Edits to a nanobody against an Erysipelotrichales thioredoxin-like protein

The starting design was a 112-residue nanobody (VHH), modelled against two loops and the neighbouring helical surface of a thioredoxin-like fold domain-containing protein from Erysipelotrichales. All structures and binding outcomes here were computed, and none was measured.

Target sequence: MKKLFILILSVFMLMGCSSKTETISLKKPVTIAFYSIADCGECKAFKKNAIPYFKKVFGKQVTIKMYDMDATSTKTHYDTAINRLADFDQEYYGMGPFIDIEGYFSYLGYRAGDEEAIAKDIHNAQYDKKLTSTLEGHRFSYKS

Starting binder sequence: EVQLVESGGGLVQAGGSLRLSCVASGITISKNNLAWYRQPPGNERDWVATIVGSTTVYADSVKGRFTVSRDNAKNTLYLQMNSLEPEDTATYYCWDWQHGIWGQGTLVTVSS

The predicted pose of the binder on its target:
């Protein structure tokens, strides 16, 4: 039965509910600037799980910029990005991964599965909808 | 395994200076984001300072009095503490963000 196979996808794969990983339409392109730190399991998880997911759901509307915090050239980009944030405490300086959704907001830290809430936050920001509460403690607003 | 070992704490009079060390093993200190925290008696740990590459940032309460530095050859992080005040009395900890590892701490007591 067709419903069983869709259920098989959701059950067996987690099974195939993700066969319904639908595209997310944006009003305009978005750039995600990812700041990676050395020896970082969360950074590896972001590269493995979040980047492919964003490319899948946003397609050509997303650009991923990758910065290495050990590279000298990264400092200017990083400092510029955190200087846009309203409530970024100096205690957090250099912690990672740092994920800047250019023009919108930033996140500090990443756990597998967060990419779905991030994608929804990006969509909702462009459509003037309320952002998710899921990552509220790790999301930083830009200065007005 | 990553280990951080602090040393250099002790008793010092107000206005004095002290230099703390944090010797690291299992990591390369120049490639890690490291911080100093302190825990005053009966209180929570407070952030003191962080070093990322060549960039140092400080809590307002220690800015201008404390300096963080590294010796990459010795794989050691330093905290130079000048113009010490009784409010600086605490156990001082070295912290490695990437591994979630604390040192065991070194006690600093500042007498008036």
């Amino acid at each position: 039965m067709k419903k069983l196979f869709i259920l098989i996808l959701s059950v067996f794969m987690l099974m195939g509910c993700s066969s319904k990983t639908e595209t997310i339409s944006l009003k305009k392109p978005v750039t995600i600037a990812f700041y990676s730190i050395a020896d970082c399991g969360e950074c590896k998880a972001f590269k493995k799980n979040a980047i492919p997911y964003f490319k899948k759901v946003f397609g050509k509307q997303v650009t991923i910029k990758m910065y290495d915090m050990d590279a000298t050239s990264t400092k200017t980009h990083y400092d510029t990005a955190i200087n846009r944030l309203a409530d970024f405490d100096q205690e957090y300086y250099g912690m990672g991964p740092f994920i800047d959704i250019e023009g919108y907001f930033s996140y500090l830290g990443y756990r597998a599965g967060d990419e779905e809430a991030i994608a929804k936050d990006i969509h909702n920001a462009q459509y003037d909808k309320k952002l998710t509460s899921t990552l509220e403690g790790h999301r930083f607003s830009y200065k007005s | 395994e990553v280990q951080l070992v602090e040393s250099g704490g002790g008793l010092v009079q107000a206005g004095g200076s002290l230099r703390l060390s944090c010797v690291a093993s299992g990591i390369t200190i120049s490639k890690n984001n490291l911080a100093w925290y302190r825990q005053p008696p009966g209180n929570e740990r407070d952030w003191v300072a962080t070093i990322v590459g060549s960039t140092t940032v400080y809590a307002d309460s220690v800015k201008g009095r404390f300096t963080v530095s590294r010796d990459n050859a010795k794989n050691t992080l330093y905290l130079q503490m000048n113009s010490l005040e009784p409010e600086d009395t605490a156990t001082y900890y070295c912290w490695d963000w990437q591994h979630g590892i604390w040192g065991q701490g070194t006690l600093v007591t500042v007498s008036s």

Residues are numbered sequentially along each chain, not by an antibody scheme. In the binder's framework, Tyr37 hydrogen-bonded to target Glu91, and Trp47 lay against target Gln90 and Glu91. Asn33 of CDR1 and Val52, Thr55 and Val57 of CDR2 gathered around target Tyr93 and Gly94. In CDR3, Trp97 covered target Met95 and Gly96, while Gln98 and His99 reached the target's other loop, at Ile37 to Asp39. Each mutant was made from the best design so far, called the baseline, and compared with it.

The first mutant was N33D/Y58R/Q98L. Binder Asn33 had hydrogen-bonded to the backbone of target Gly94, Tyr58 had grazed target Gln90, and Gln98 had touched target Ile37 while bonding to the Ala38 backbone. Per the model, binding moved sharply downward. No reliable pose emerged. Aspartate cannot donate a side-chain hydrogen bond as asparagine does, which may have mattered, but the three edits were not separated.

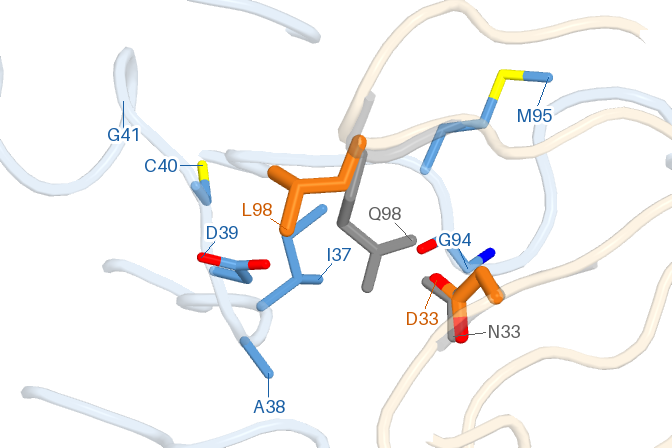
Q98L and N33D laid onto the earlier pose near target Ile37, Ala38 and Gly94, with old side chains gray, new ones orange and target residues blue. These views use one predicted model apiece and draw its polar contacts as dashes; the text goes by what most predictions agree on, which may be fewer bonds.

V52L/T55E/Y58M altered CDR2, where Val52 had rested on target Tyr93 and Gly94, Thr55 had met target Lys75 and Tyr93, and Tyr58 had brushed target Gln90. Predicted affinity fell steeply, and the binder could not be placed with confidence. Longer side chains at 52 and 55 may have crowded target Tyr93, whatever the glutamate stood to gain from the nearby lysine.

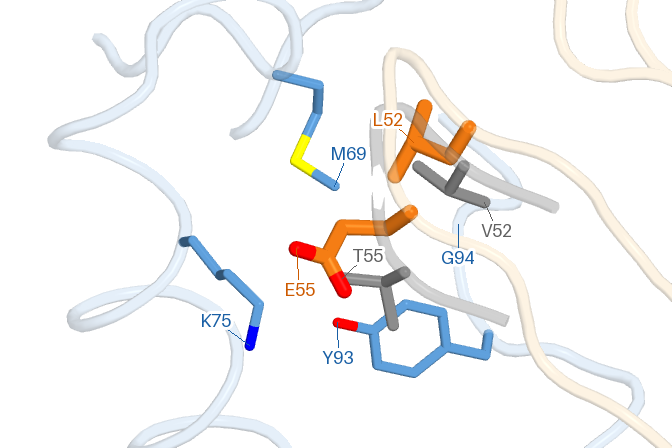
V52L and T55E beside target Lys75, Tyr93 and Gly94.

N33H replaced only the binder asparagine that bonded to the backbone of target Gly94. Carrying it, the binder was predicted to bind better, and this mutant became the baseline. His33 packed against Gly94 without that hydrogen bond, and binder Trp97 lost its own bond to the target Gly96 backbone. Glycine leaves the main chain exposed, so a flat ring fitting against it may have been worth more than the bonds given up.

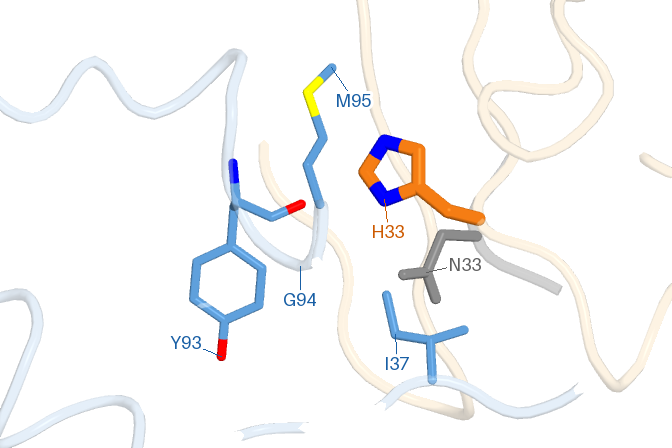
N33H beside target Tyr93, Gly94 and Met95.

H33R/V57L changed that histidine, which lay on target Gly94, along with binder Val57, which lay on target Tyr93. Relative to the baseline, modelled binding deteriorated greatly, leaving no dependable pose. A long, charged arginine may have fitted poorly so near the target's main chain, though the leucine could also have contributed.

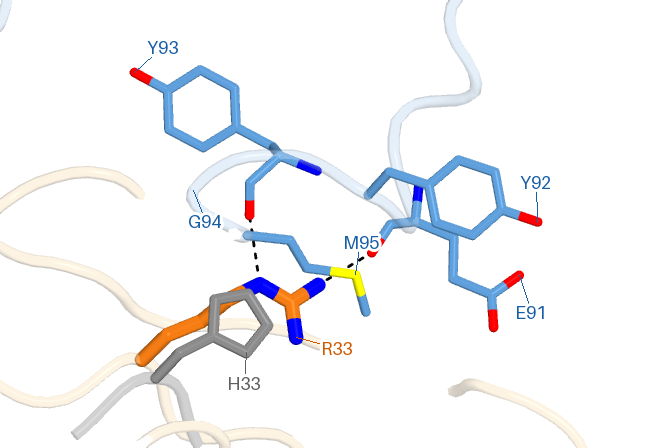
H33R with target residues Glu91 to Met95.

In S54D/V57F/Q98L, binder Ser54 had no steady partner, Val57 had touched target Tyr93, and Gln98 had met target Ile37 and the Ala38 backbone. Computed binding moved upward, and all three edits joined His33 in the baseline. Phe57 spanned target Gln90 and Tyr93, Leu98 settled on target Cys40, and Asp54 made no lasting contact. Binder His33 left target Gly94 for Tyr92, Met95 and a hydrogen bond to the Tyr93 backbone, while binder Thr55 lost target Lys75. Added nonpolar packing at 57 and 98 is a plausible explanation, although no single edit can take the credit.

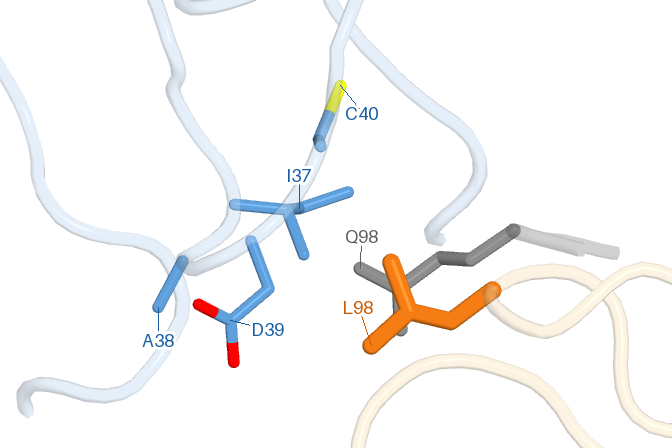
Q98L beside the target loop from Ile37 to Cys40.

W95D replaced a CDR3 tryptophan that had no steady contact with the target. Expected affinity dropped sharply, and no convincing complex formed. Direct contacts do not explain this. The large ring may have supported the shape of CDR3 in a way that a small, charged aspartate could not.

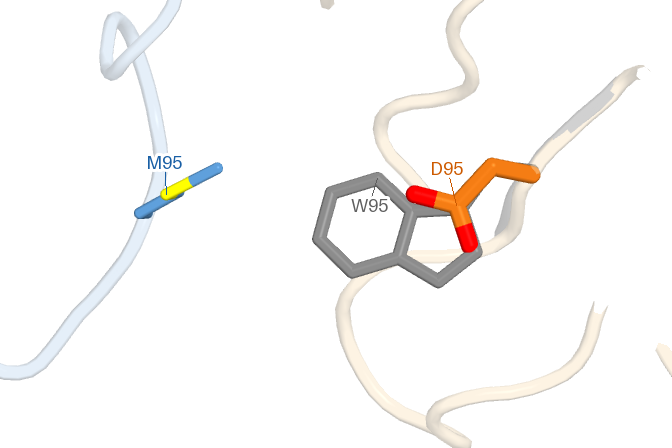
W95D laid onto the earlier pose near target Met95.

N32R/L34I edited CDR1, where Asn32 had touched target Ile37 and Leu34 had no regular target partner. The mutant was predicted to bind worse than the baseline, even though Arg32 formed a salt bridge with target Asp70. Ile34 stayed out of contact. An exposed ion pair may barely repay the cost of shedding water, and the branched isoleucine may have disturbed the binder's own packing.

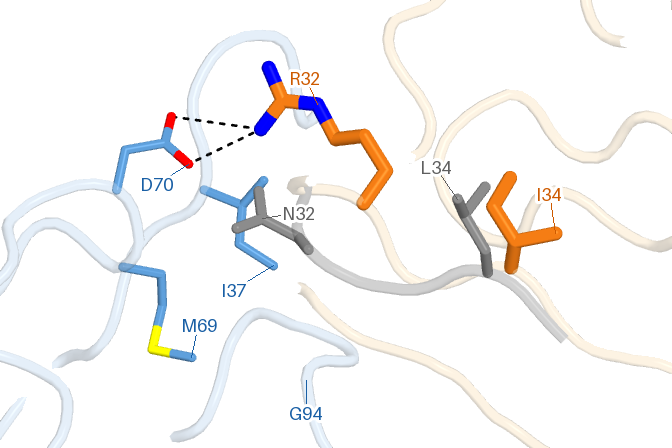
N32R and L34I with target Ile37, Met69 and Asp70.

N32Q lengthened the same binder asparagine, beside target Ile37, by one carbon. Predicted binding persisted essentially unchanged, and the baseline kept Asn32. Gln32 held no steady contact, which suggests that the touch on Ile37 from this position had contributed little.

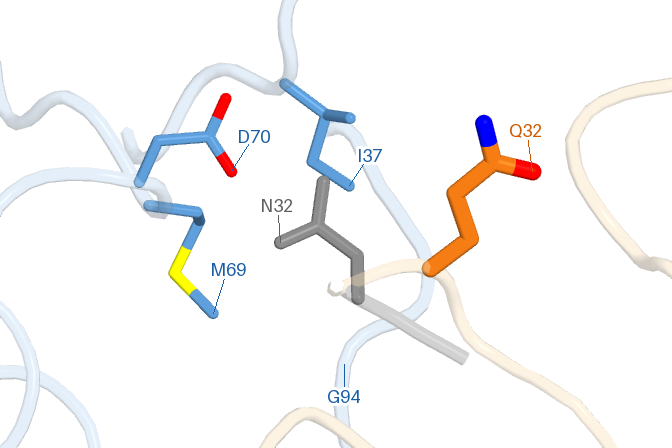
N32Q near target Ile37, Met69 and Asp70.

T50I changed a CDR2 threonine that only skimmed target Gln90, Glu91 and Tyr93. In the model, binding moved far downward and the pose became uncertain. Isoleucine puts an ethyl group where the hydroxyl was, so lost polarity, added bulk or both could have been responsible.

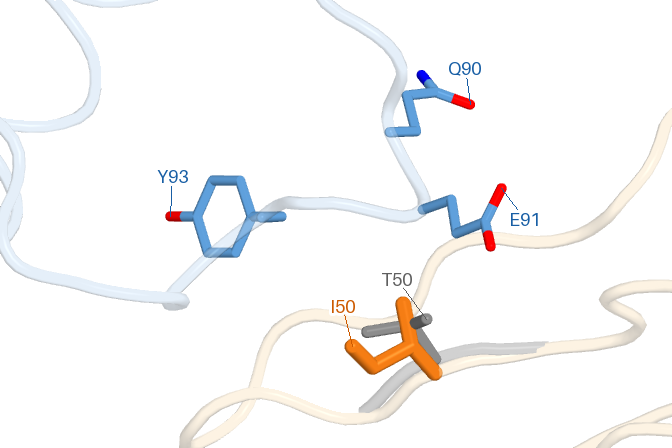
T50I laid onto the earlier pose by target Gln90, Glu91 and Tyr93.

H33L/V52L/T55V modified three binder residues around target Tyr93. His33 had bonded to its backbone and touched target Tyr92 and Met95, Val52 had covered Tyr93 and Gly94, and Thr55 had leaned on Tyr93. Computed affinity fell heavily, with no trustworthy pose. Leucine could not keep the histidine's hydrogen bond, and V52L was again part of a large loss, but neither edit was isolated.

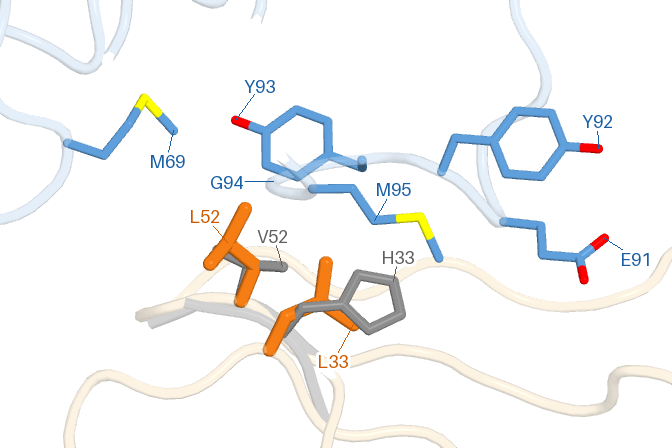
H33L and V52L laid onto the earlier pose along target Tyr92 to Met95.

H33R on its own replaced the binder ring that met target Tyr92, Met95 and the Tyr93 backbone. With it, the binder was expected to bind far worse than the baseline, and it found no clear position on the target. Arginine alone was therefore enough to do harm in this background. It can donate hydrogen bonds, so its length or charge was the likelier problem.

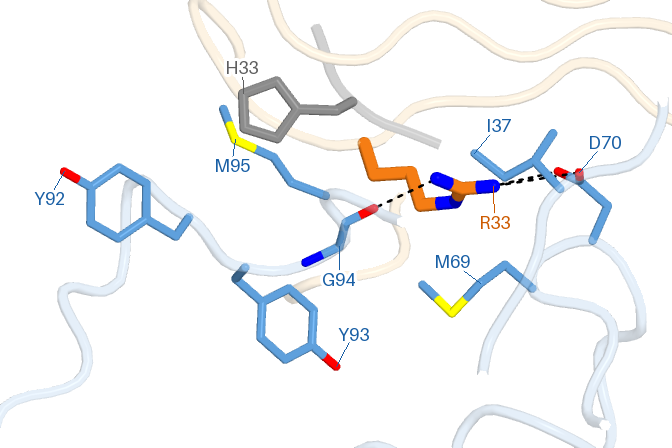
H33R among target Tyr92, Tyr93, Gly94 and Met95.

T50A trimmed the binder threonine lying at the edge of contact with target Gln90, Glu91 and Tyr93. Modelled binding deteriorated severely, and no pose was reliable. Since a smaller and a larger nonpolar residue had both fared badly, loss of the polar group was a better shared explanation than size.

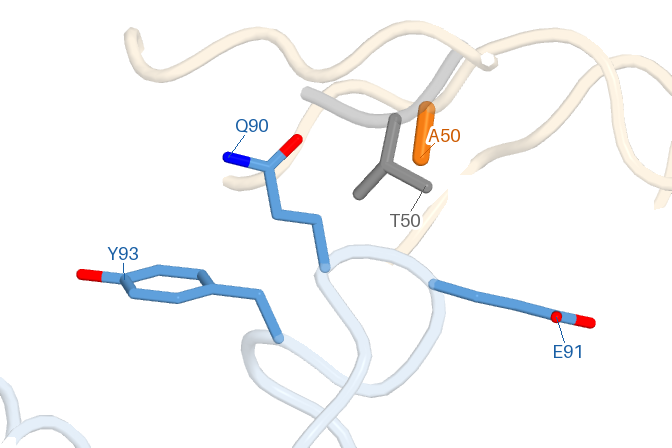
T50A facing target Gln90, Glu91 and Tyr93.

T50N/G100K changed the same lightly touching threonine and a CDR3 glycine with no steady target contact. Per the model, binding moved upward, and both edits entered the baseline. Asn50 hydrogen-bonded to the backbones of target Gln90 and Glu91, while Lys100 found no lasting partner. The amide probably reached main-chain groups that threonine was too short to engage. That fits the losses with isoleucine and alanine, though a contribution from Lys100 cannot be excluded.

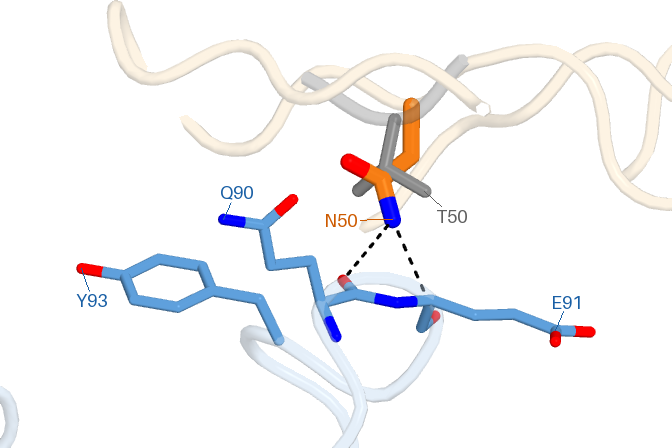
T50N facing target Gln90, Glu91 and Tyr93.

In H33Y/V52F/W97L, binder His33 had held the target Tyr93 backbone and touched Met95, Val52 had sat on target Tyr93 and Gly94, and Trp97 had spread over target Ile37, Met95 and Gly96. Predicted affinity fell a long way, and the complex could not be confidently modelled. The larger rings at 33 and 52 may have crowded the target loop, while leucine offered less surface than tryptophan.

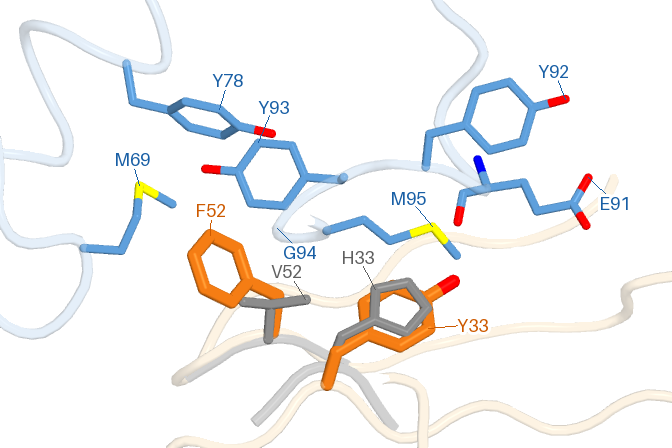
V52F and H33Y laid onto the earlier pose around target Tyr93, Gly94 and Met95.

F57A/L98Y replaced binder Phe57, on target Gln90 and Tyr93, and Leu98, on target Cys40. This mutant was predicted to bind much worse than the baseline. Ala57 kept Gln90 but lost Tyr93, Tyr98 still met Cys40, and binder Trp97 lost target Ile37. Uncovering Tyr93 was probably costly, and the bulkier tyrosine at 98 may have shifted its neighbour.

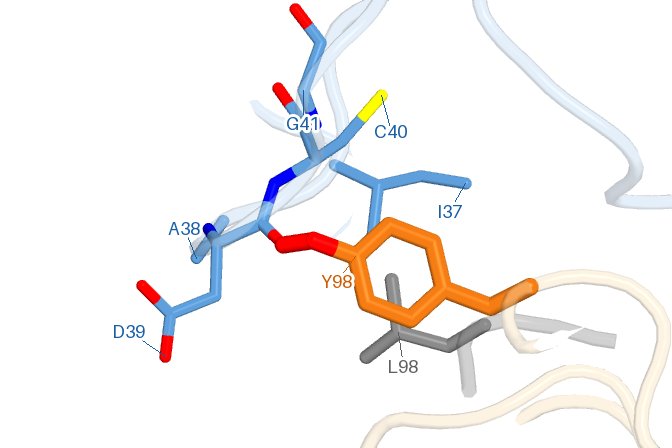
L98Y beside target Ile37 to Gly41.

T55V/F57G changed binder Thr55, which lay on target Tyr93, and Phe57, which bridged target Gln90 and Tyr93. Computed binding deteriorated sharply, without a credible pose. Both mutants that stripped away the Phe57 ring thus did poorly, consistent with a need to cover Tyr93. Glycine's flexibility or the missing hydroxyl at 55 could also have counted.

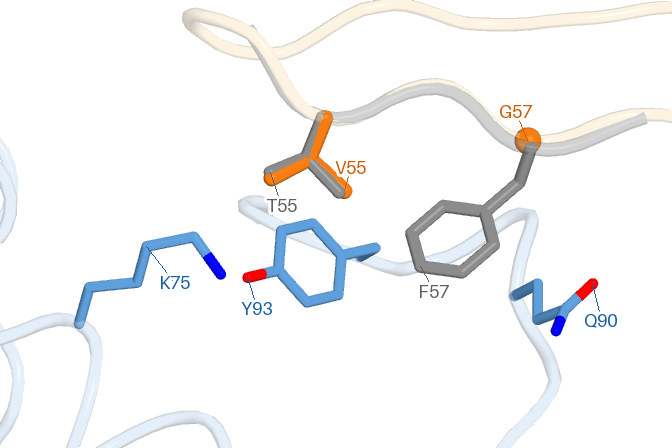
T55V and F57G laid onto the earlier pose near target Lys75, Gln90 and Tyr93.

L98M exchanged the binder leucine on target Cys40 for an unbranched side chain of similar size. Predicted binding moved steeply downward. Met98 lost Cys40 and only brushed target Ile37 and Ala38. Being hydrophobic was apparently not enough here, and leucine's compact, branched shape may have seated it better on this loop.

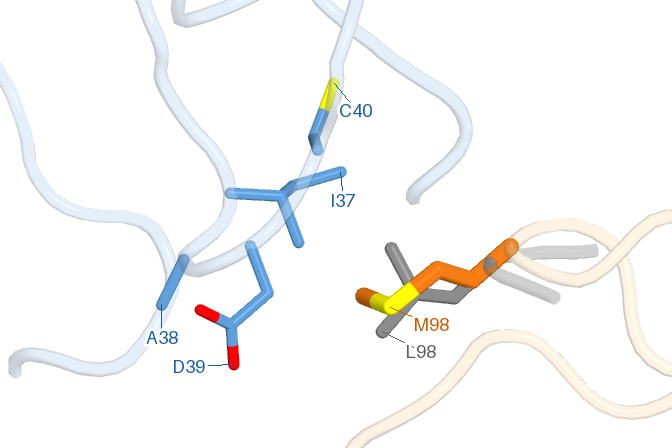
L98M beside target Ile37, Ala38 and Cys40.

H33P replaced the binder histidine that bonded to the target Tyr93 backbone and rested on target Met95. Modelled affinity fell greatly, and no pose could be trusted. Proline cannot make that hydrogen bond, and its constrained backbone may also have distorted CDR1.

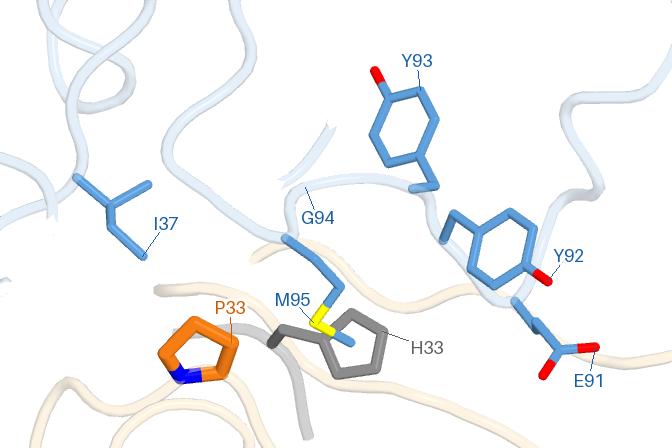
H33P near target Tyr93, Gly94 and Met95.

The best design overall carried N33H/T50N/S54D/V57F/Q98L/G100K. It was predicted to bind far better than the starting design, with a confidently modelled interface.

Final binder sequence: EVQLVESGGGLVQAGGSLRLSCVASGITISKNHLAWYRQPPGNERDWVANIVGDTTFYADSVKGRFTVSRDNAKNTLYLQMNSLEPEDTATYYCWDWLHKIWGQGTLVTVSS

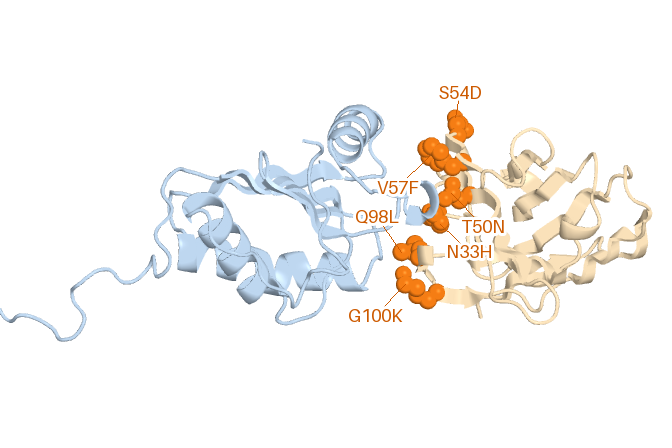
The whole final complex, with the target pale blue, the binder pale orange and the side chains that differ from the start as orange spheres.

The predictions favored a binder that followed the target from Gln90 to Gly96 and also reached Ile37 and Cys40. Two compact polar binder residues engaged the target's main chain, His33 at Tyr93 and Asn50 at Gln90 and Glu91. Binder Val52, Thr55 and an aromatic Phe57 surrounded target Tyr93, while framework Tyr37 and Trp47 held the helical patch at target Gln90 and Glu91. In CDR3, the broad ring of Trp97 linked the two target loops, and a branched Leu98 sat on target Cys40. Binder Asp54 and Lys100 were carried along without any demonstrated role.

The predictions argued against arginine or proline at binder position 33, nonpolar residues at 50, methionine at 98 and aspartate in place of Trp95, even though that tryptophan made no steady target contact. Less directly, because these edits came in combinations, they also disfavored enlarging Val52, replacing Thr55 or Trp97, and removing the ring at 57. On the whole they favored backbone hydrogen bonds and closely fitted packing over added bulk or charge at the interface.